# Tuning a nanobody against a YlxR family protein, one candidate at a time

The target is a YlxR family protein from Spiroplasma, and the binder is a nanobody of 121 residues. All structures and binding outcomes here are computed; nothing has been measured. Each candidate adds one or two edits to the running best, and replaces it only if its predicted binding is better. Residues are numbered sequentially along each chain shown, not by an antibody scheme.

Target sequence: MKNYKKIPMRKCVVSHEILPKKELIRIIKNKDGKIFVDHSNKANGKGAYIQPKIALVNEAKKTKALEKALQTKISDEIYQAIISEIENYWD

Starting binder sequence: QVQLQESGGGLVQAGGSLRLSCAASGRTFSNFAMGWFRQAPGKEREFVAAIGMGGRKTNYADSVKGRFTISRDNAKNTVYLQMNSLKPEDTAVYYCAAARGPWITDDYDYWGQGTQVTVSS

The two are predicted to dock like this:
């Protein structure tokens, strides 16, 4: 069994589970205020993390979980980008 | 933290069918993409099939397209490989594998111990 302590861990903003970073979708707000899904995990800025589950994305939209985490408005386009990420690369 | 156990291997005649199962325990199975790989004696392990965590996306090696079907039952924490029209060249140890990231990846994190499939002429 591998040593799990080497793996960066993050909290999902909806479920509050602490999971390995690579199991989560990262949404970033860069210094220019641009918000996007960070496929590289290398973009600079403030990040929020969500499990790749459609139900949790829908819950995040209802509760404003991403808005609270990133301290900014989150457009419907960003929520659709997260759903597309799940459908294209996770499901 | 995820344990994978294959079953359903055995001896089968050419042209026959076999269904492999892979049971997962530990962390939530629905959080993983799953794959099947195989390794014949003296050869490198090769990709057979993969399925996304939701079961919607699948991919197959060209050598098995149209003959093999990957599926999953997230309620039972099990992934399956239905193998039809089996050929002697399908003889190998078959491994189940799980990836924590997107299903389109070469980087599988967890592996089963393998199950032998032998196809006789």
């Amino acid at each position: 069994m591998k040593n799990y302590k080497k793996i960066p861990m993050r909290k999902c903003v909806v479920s509050h589970e602490i999971l390995p970073k690579k199991e989560l979708i990262r949404i970033i707000k860069n210094k220019d205020g641009k918000i996007f899904v960070d496929h590289s995990n290398k973009a600079n800025g403030k990040g929020a993390y969500i499990q790749p589950k459609i139900a949790l994305v829908n819950e995040a939209k209802k509760t404003k979980a991403l808005e609270k985490a990133l301290q900014t408005k989150i457009s419907d386009e960003i929520y659709q980008a997260i759903i597309s990420e799940i459908e294209n690369y996770w499901d | 933290q995820v344990q994978l156990q294959e079953s359903g291997g055995g001896l089968v005649q050419a042209g026959g069918s076999l269904r492999l199962s892979c049971a997962a325990s530990g962390r939530t199975f629905s959080n993983f993409a799953m794959g099947w790989f195989r390794q014949a004696p003296g050869k490198e392990r090769e990709f057979v099939a993969a399925i996304g965590m939701g079961g919607r996306k699948t991919n197959y090696a060209d050598s098995v397209k149209g003959r093999f079907t990957i599926s999953r039952d997230n309620a039972k924490n099990t992934v399956y490989l239905q193998m039809n029209s089996l050929k002697p060249e399908d003889t190998a140890v078959y491994y189940c594998a799980a990836a924590r990231g997107p299903w389109i990846t070469d980087d599988y994190d967890y592996w089963g111990q393998g199950t032998q499939v032998t196809v006789s002429s």

## The site

The binder faces two neighbouring parts of the target. One is the stretch around Lys22 and Glu23, which places a positive and a negative charge side by side. The other is the end of the chain, where the aromatic residues Tyr89 and Trp90 are followed by the acidic Asp91.

In the starting model, all three binder loops take part. In CDR1, Arg27 forms a salt bridge with target Glu23, while Ser30 and Asn31 hydrogen-bond to target Lys53. In CDR2, Met53 packs against Pro52 and Trp90 of the target, and Arg56 and Lys57 pair backbone to backbone with its Asp91. In CDR3, Pro102 and Trp103 cover target Tyr89 and Trp90, Asp107 and Asp109 form salt bridges with target Lys22, and Arg100 sits close to that same lysine despite the like charge.

## p.Gly54Arg

The candidate containing p.Gly54Arg is predicted to bind the target more loosely, so the starting design remains the running best. Gly54 lies in CDR2 and makes only slight contact with target Trp90 and Asp91. The model does not place the new arginine reliably, so its contacts cannot explain the result. An opposite charge near Asp91 is evidently no guarantee of a predicted gain.

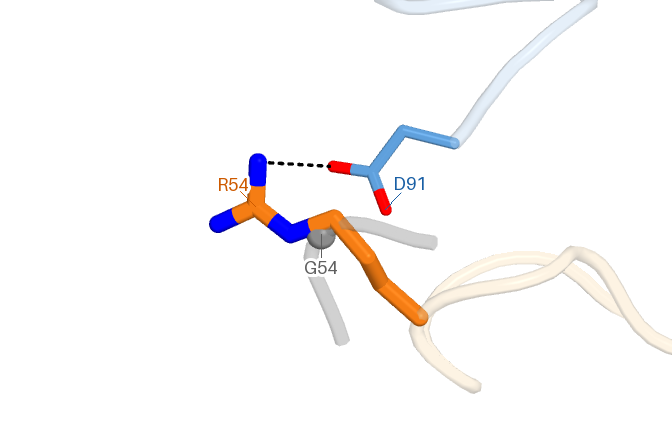
Close-up of p.Gly54Arg near target Asp91, with the old side chain in gray, the new one in orange and the target residue in blue. Throughout, dashed lines are the polar contacts of just the one model drawn; the text counts only contacts that most of the models share.

## p.Pro102Arg

Predicted binding of the target after p.Pro102Arg remains comparable, and the running best stays as it is. Pro102, in CDR3, rests against target Tyr89 and Trp90. Arg102 keeps both of those contacts and adds a salt bridge with target Glu85, while the backbone of Gly54 gains a hydrogen bond to Asp91. The charge match is sensible chemistry, yet these additions bring no predicted benefit, and the contacts do not show why.

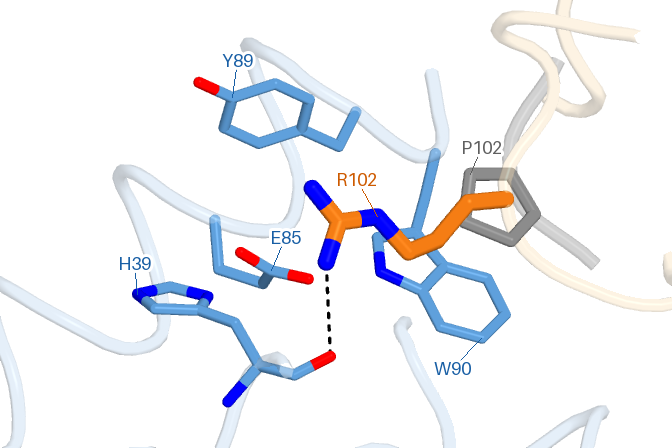
Close-up of p.Pro102Arg beside target His39, Glu85, Tyr89 and Trp90.

## p.Gly52Arg

The edit p.Gly52Arg, applied to the running best, is expected to yield a looser binder of the target, and it is not carried forward. Gly52 is another CDR2 glycine that only grazes target Trp90 and Asp91. The arginine has no reliable modelled position, so the cause stays open. One possibility is that so large a side chain is hard to fit where there was none.

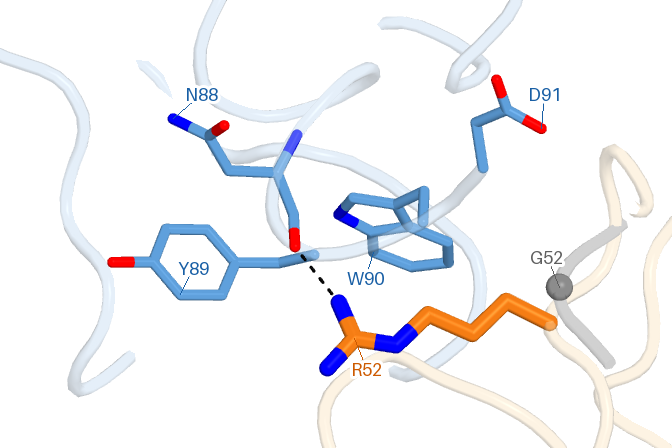
Close-up of p.Gly52Arg near target Asn88, Tyr89, Trp90 and Asp91.

## p.Pro102Tyr

The candidate containing p.Pro102Tyr is predicted to bind the target more loosely, leaving the running best in place. The edit replaces the proline that packs on target Tyr89 and Trp90 with an aromatic residue, which might seem a natural partner for two other aromatics. The tyrosine's placement is uncertain in the model, however, so no specific lost or gained contact can be blamed.

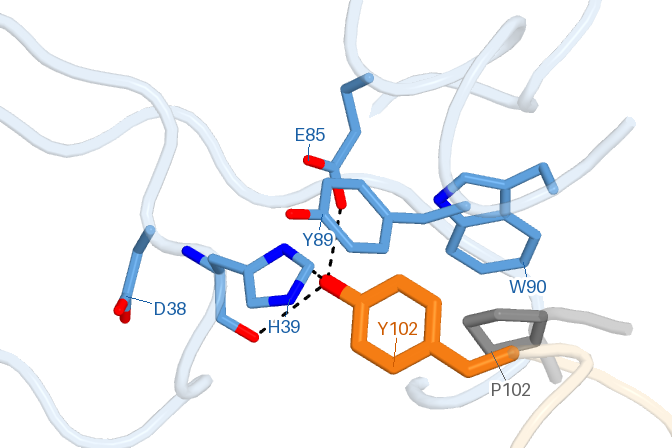
Close-up of p.Pro102Tyr near target Asp38, His39, Glu85, Tyr89 and Trp90.

## p.Gly52Ser

Predicted binding of the target improves after p.Gly52Ser, and this candidate becomes the running best. Where Gly52 had only slight contact, Ser52 hydrogen-bonds to target Asp91 and packs against it. The surrounding loop rearranges: the backbones of Gly54 and Gly55 now hydrogen-bond to Asp91, while Met53, Arg56 and Lys57 lose their earlier backbone pairings with the target's last two residues. A likely reason for the gain is that serine is small and polar, enough to engage an acidic residue without adding much bulk.

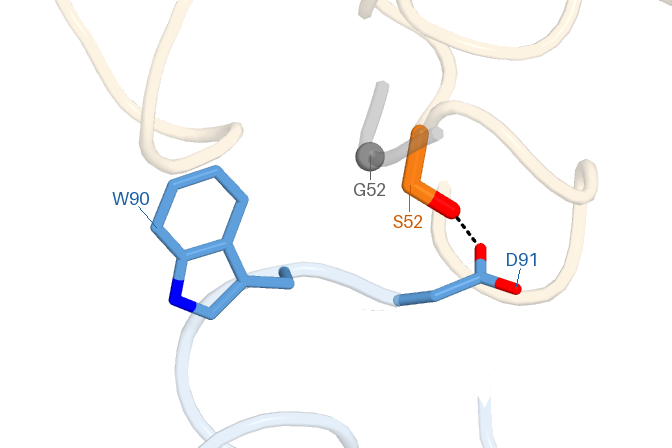
Close-up of p.Gly52Ser beside target Trp90 and Asp91.

## p.Pro102Arg with p.Trp103Leu

The edits p.Pro102Arg and p.Trp103Leu, applied together to the running best, are predicted to yield a tighter binder of the target, and both are carried forward. Arg102 packs on target His39, Tyr89 and Trp90, hydrogen-bonds to His39 and forms a salt bridge with Glu85. Leu103 keeps what Trp103 had: a backbone pairing with Tyr89 and packing against it.

The binder also shifts on the target, giving up the salt bridge from Arg27 to Glu23, the hydrogen bond from the Ser30 backbone to Lys53, and the packing of Ser52 on Asp91. The arginine's charge match with Glu85 probably helps, but p.Pro102Arg alone brought no gain in the earlier Gly52 background. The share owed to each edit is therefore unresolved.

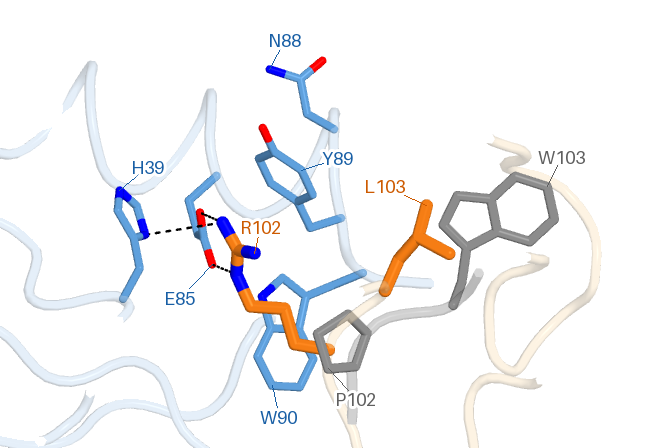
Close-up of p.Pro102Arg and p.Trp103Leu beside target His39, Glu85, Asn88, Tyr89 and Trp90.

## p.Gly54Val with p.Arg102Lys

The candidate containing p.Gly54Val and p.Arg102Lys is predicted to bind the target more loosely, so neither edit is kept. Val54 retains the backbone hydrogen bond to target Asp91 and adds packing there. Lys102 preserves the positive charge, the salt bridge with Glu85 and the contacts with His39, Tyr89 and Trp90. On paper almost nothing is lost, so the contacts do not account for the decline, and the pairing hides which edit is responsible.

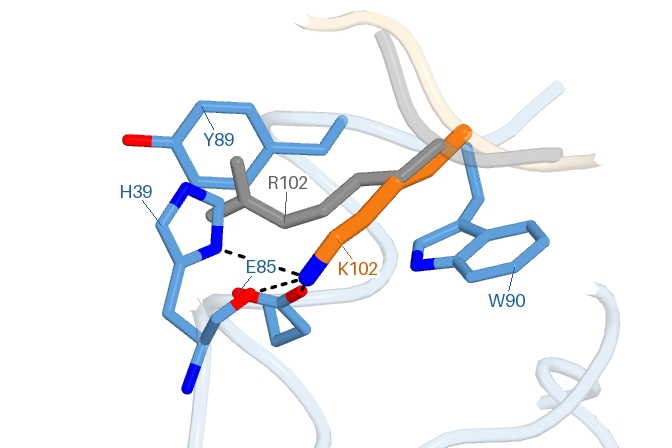
Close-up of p.Arg102Lys, one of this candidate's two edits, beside target His39, Glu85, Tyr89 and Trp90.

## p.Arg102Ile with p.Leu103Tyr

Predicted binding of the target deteriorates sharply after p.Arg102Ile and p.Leu103Tyr, and the running best stands. Ile102 still packs on target Tyr89 and Trp90 but loses Glu85 and His39. Tyr103 packs on Tyr89 without the backbone pairing that Leu103 makes. The binder shifts, and new contacts with Lys22 from Arg100 and Asp107 do not make up the difference. The plainest inference is that an uncharged side chain at 102 cannot answer Glu85, though the change at 103 may matter too.

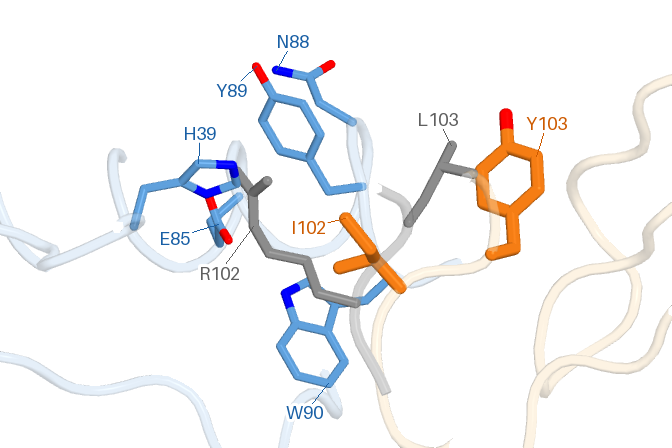
Close-up of p.Arg102Ile and p.Leu103Tyr near target His39, Glu85, Asn88, Tyr89 and Trp90.

## p.Arg100Tyr

The edit p.Arg100Tyr, applied to the running best, is predicted to yield a much looser binder of the target, and it is dropped. In the running best, Arg100 of CDR3 packs on target Pro20 and Glu23 and forms a salt bridge with that glutamate. Tyr100 packs on Lys22 instead. Several CDR2 hydrogen bonds to Asp91 also vanish, those of Ser52, Gly54 and Arg56, while Met53 gains packing on Trp90. Losing the positive charge that pairs with Glu23 is a likely part of the cost.

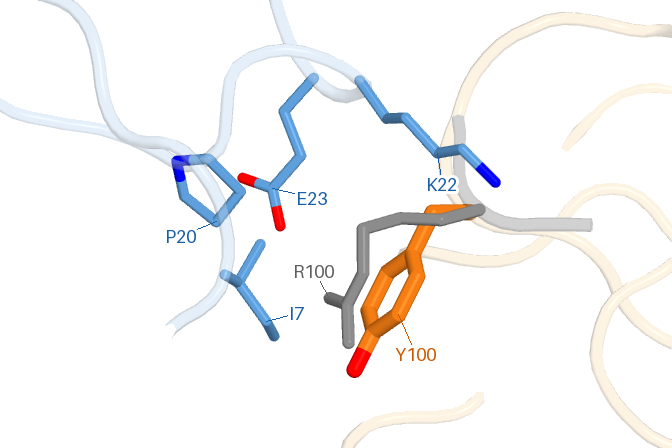
Close-up of p.Arg100Tyr near target Ile7, Pro20, Lys22 and Glu23.

## p.Arg102Val with p.Leu103Phe

The candidate containing p.Arg102Val and p.Leu103Phe is predicted to bind the target more loosely, and the running best is unchanged. Val102 keeps only the packing on target Tyr89 and Trp90. Phe103 keeps the backbone pairing with Tyr89 but not the packing. The binder shifts again: Arg27 gains a salt bridge with Glu23 as Arg100 loses its own. As with isoleucine, the missing charge opposite Glu85 is a plausible cause, but two edits made together cannot be separated.

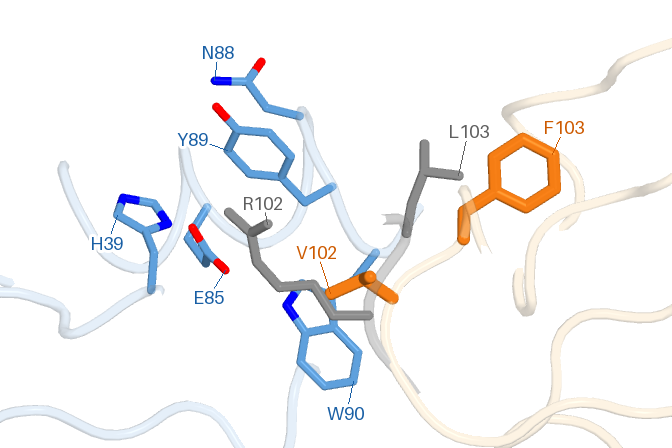
Close-up of p.Arg102Val and p.Leu103Phe near target His39, Glu85, Asn88, Tyr89 and Trp90.

## p.Ser52Arg

Predicted binding of the target deteriorates greatly after p.Ser52Arg, so Ser52 stays. That serine hydrogen-bonds to target Asp91. The arginine replacing it cannot be placed with confidence, so its own contacts are unknown. Its size is a reasonable suspect, since arginine also fared worse than glycine at this position.

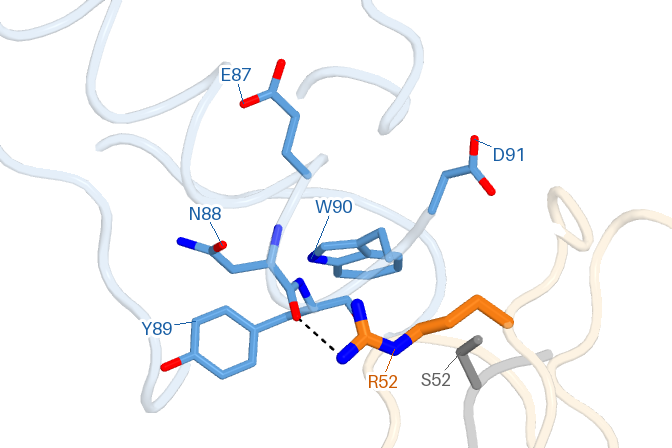
Close-up of p.Ser52Arg near target Glu87, Asn88, Tyr89, Trp90 and Asp91.

## p.Arg100Gly

The edit p.Arg100Gly, applied to the running best, is predicted to yield a much looser binder of the target and is not kept. Gly100 has no side chain to reach target Glu23 or Pro20, and is left with slight contact to Lys22 and Glu23. As the binder shifts, Arg27 takes up both a salt bridge with Glu23 and packing on Pro20, yet the prediction does not recover. Together with the tyrosine result, this suggests that a positive charge at position 100 itself matters.

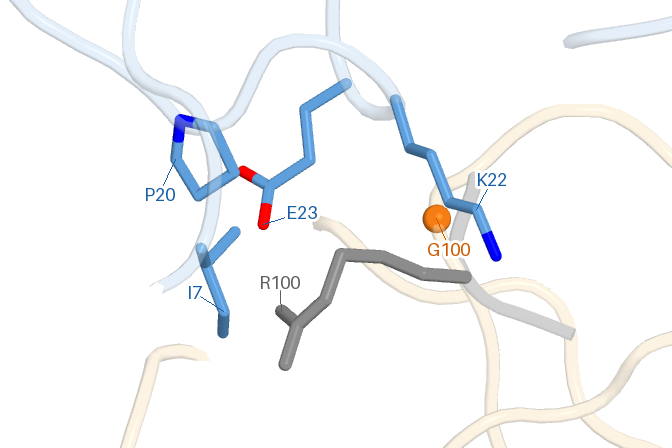
Close-up of p.Arg100Gly near target Ile7, Pro20, Lys22 and Glu23.

## p.Gly101Leu

The candidate containing p.Gly101Leu is predicted to bind the target far more loosely, and the running best holds. Gly101 sits between two arginines in CDR3 and scarcely meets target Lys22 and Trp90. Leu101 gains packing on Glu23 and Trp90, but its neighbours pay: Arg100 loses its packing on Pro20, and Arg102 its packing on His39. The added bulk probably disturbs the better contacts on either side.

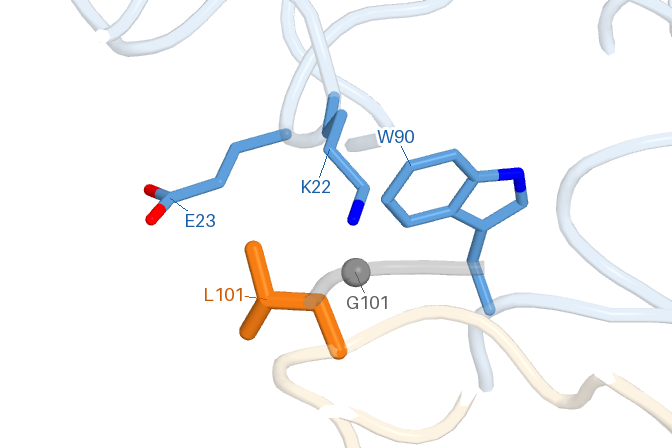
Close-up of p.Gly101Leu beside target Lys22, Glu23 and Trp90.

## p.Gly54Lys with p.Lys57Gln

Predicted binding of the target deteriorates after p.Gly54Lys and p.Lys57Gln, and neither is carried forward. Lys54 keeps the backbone hydrogen bond to target Asp91 and packs against it. Gln57 keeps only packing on Asn88, where Lys57 also packs on Glu87 and Tyr89 and hydrogen-bonds through its side chain to the backbone of Trp90. Losing a positive charge next to Glu87 may contribute, but the two effects cannot be told apart.

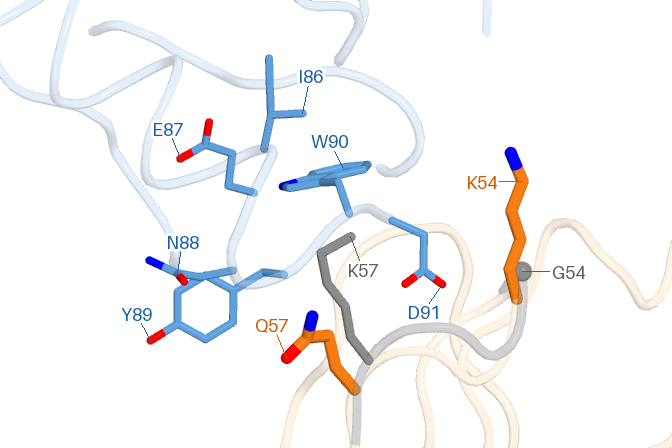
Close-up of p.Gly54Lys and p.Lys57Gln near target Ile86, Glu87, Asn88, Tyr89, Trp90 and Asp91.

## p.Asn31Asp

The edit p.Asn31Asp, applied to the running best, is predicted to yield a much looser binder of the target, so Asn31 remains. This CDR1 residue only brushes target Glu23. Aspartate is similar in size but negatively charged, which sets two like charges close together. Repulsion is the likely reason.

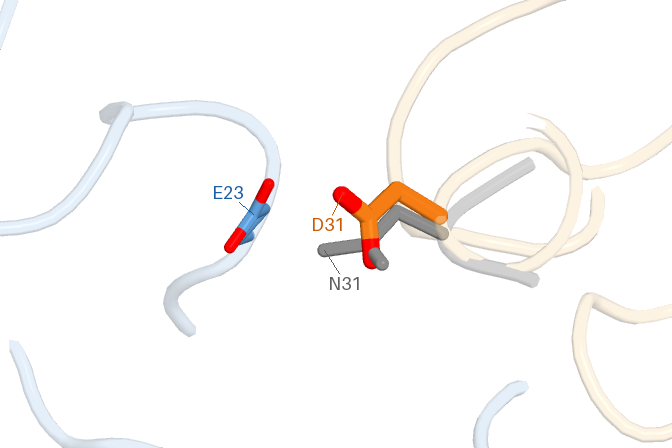
Close-up of p.Asn31Asp near target Glu23.

## p.Arg102Tyr

The candidate containing p.Arg102Tyr is predicted to bind the target far more loosely, and it is set aside. Arg102 brings the salt bridge with target Glu85 and the contacts with His39, Tyr89 and Trp90. Tyrosine carries no charge to match Glu85, which fits the decline, but its modelled position is too uncertain to show which contacts survive.

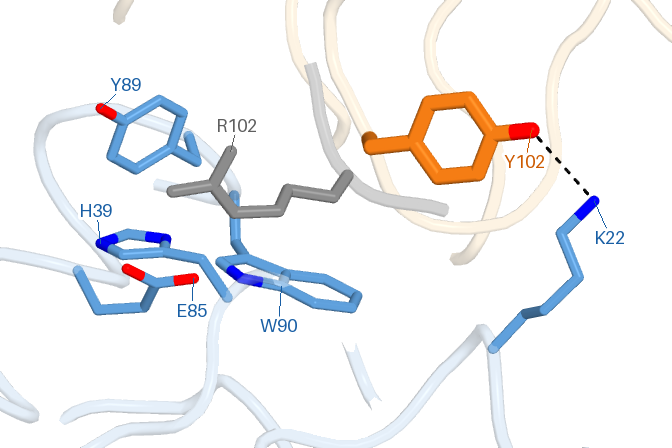
Close-up of p.Arg102Tyr near target Lys22, His39, Glu85, Tyr89 and Trp90.

## p.Arg56Ser

Predicted binding of the target improves after p.Arg56Ser, which becomes the running best. Arg56, in CDR2, has a salt bridge, packing and hydrogen bonds with target Asp91. Ser56 gives up the salt bridge and packing but keeps the backbone hydrogen bond and adds one from its side chain to Asp91. Elsewhere, Met53 gains packing on Trp90 and Arg100 on Lys22, while Lys57 loses its packing on Asn88. Perhaps a small polar residue satisfies Asp91 well enough while letting its neighbours settle, though the contacts do not prove it.

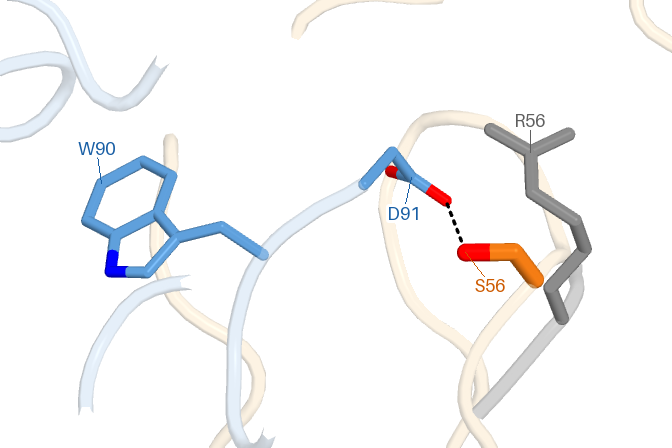
Close-up of p.Arg56Ser beside target Trp90 and Asp91.

## The overall best

The overall best is this last candidate, which carries p.Gly52Ser, p.Arg56Ser, p.Pro102Arg and p.Trp103Leu. It is predicted to bind far better than the starting design, and its modelled interface is confident.

Final binder sequence: QVQLQESGGGLVQAGGSLRLSCAASGRTFSNFAMGWFRQAPGKEREFVAAISMGGSKTNYADSVKGRFTISRDNAKNTVYLQMNSLKPEDTAVYYCAAARGRLITDDYDYWGQGTQVTVSS

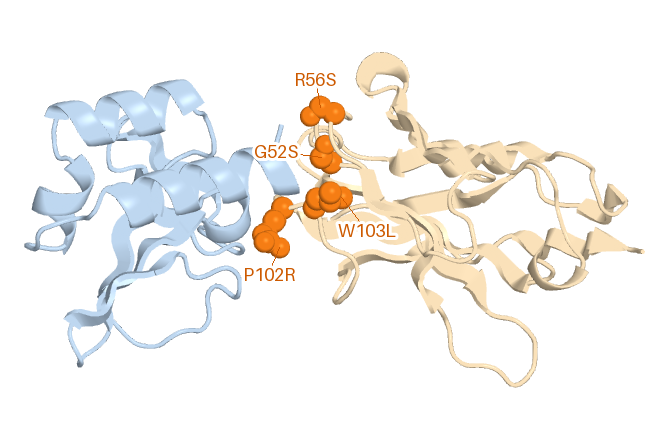
The whole final complex, with the target in pale blue, the binder in pale orange and the side chains that differ from the start as orange spheres.

## What this target wants from a binder

The predictions favor a binder that meets each charge and surface with a side chain of suitable size. Around target Asp91, they favor small polar residues: serine at 52 and 56, with the backbones of Met53, Gly54, Gly55 and Ser56 supplying further hydrogen bonds. Arginine does worse than serine at both 52 and 56, so opposite charge alone is a poor guide here. Glycine looks best at 54, where arginine alone is worse; valine and lysine were tried there only alongside other edits.

Arginine is favored at 100, where it pairs with target Glu23 and where tyrosine and glycine both fall far behind. It is also favored at 102, facing Glu85, His39, Tyr89 and Trp90, although its benefit appears only together with leucine at 103. Tyrosine does poorly at 102. Lysine, isoleucine and valine also sit in weaker candidates, but always with a second edit. Leucine at 103 keeps contact with Tyr89, though its own contribution is never isolated. Lysine at 57 seems worth keeping, with the same caution.

Things to avoid are bulk at 101, where leucine disturbs the flanking arginines, and negative charge at 31, close to Glu23. More generally, extra contacts do not ensure a better prediction: the leucine at 101 gains some and still fares far worse.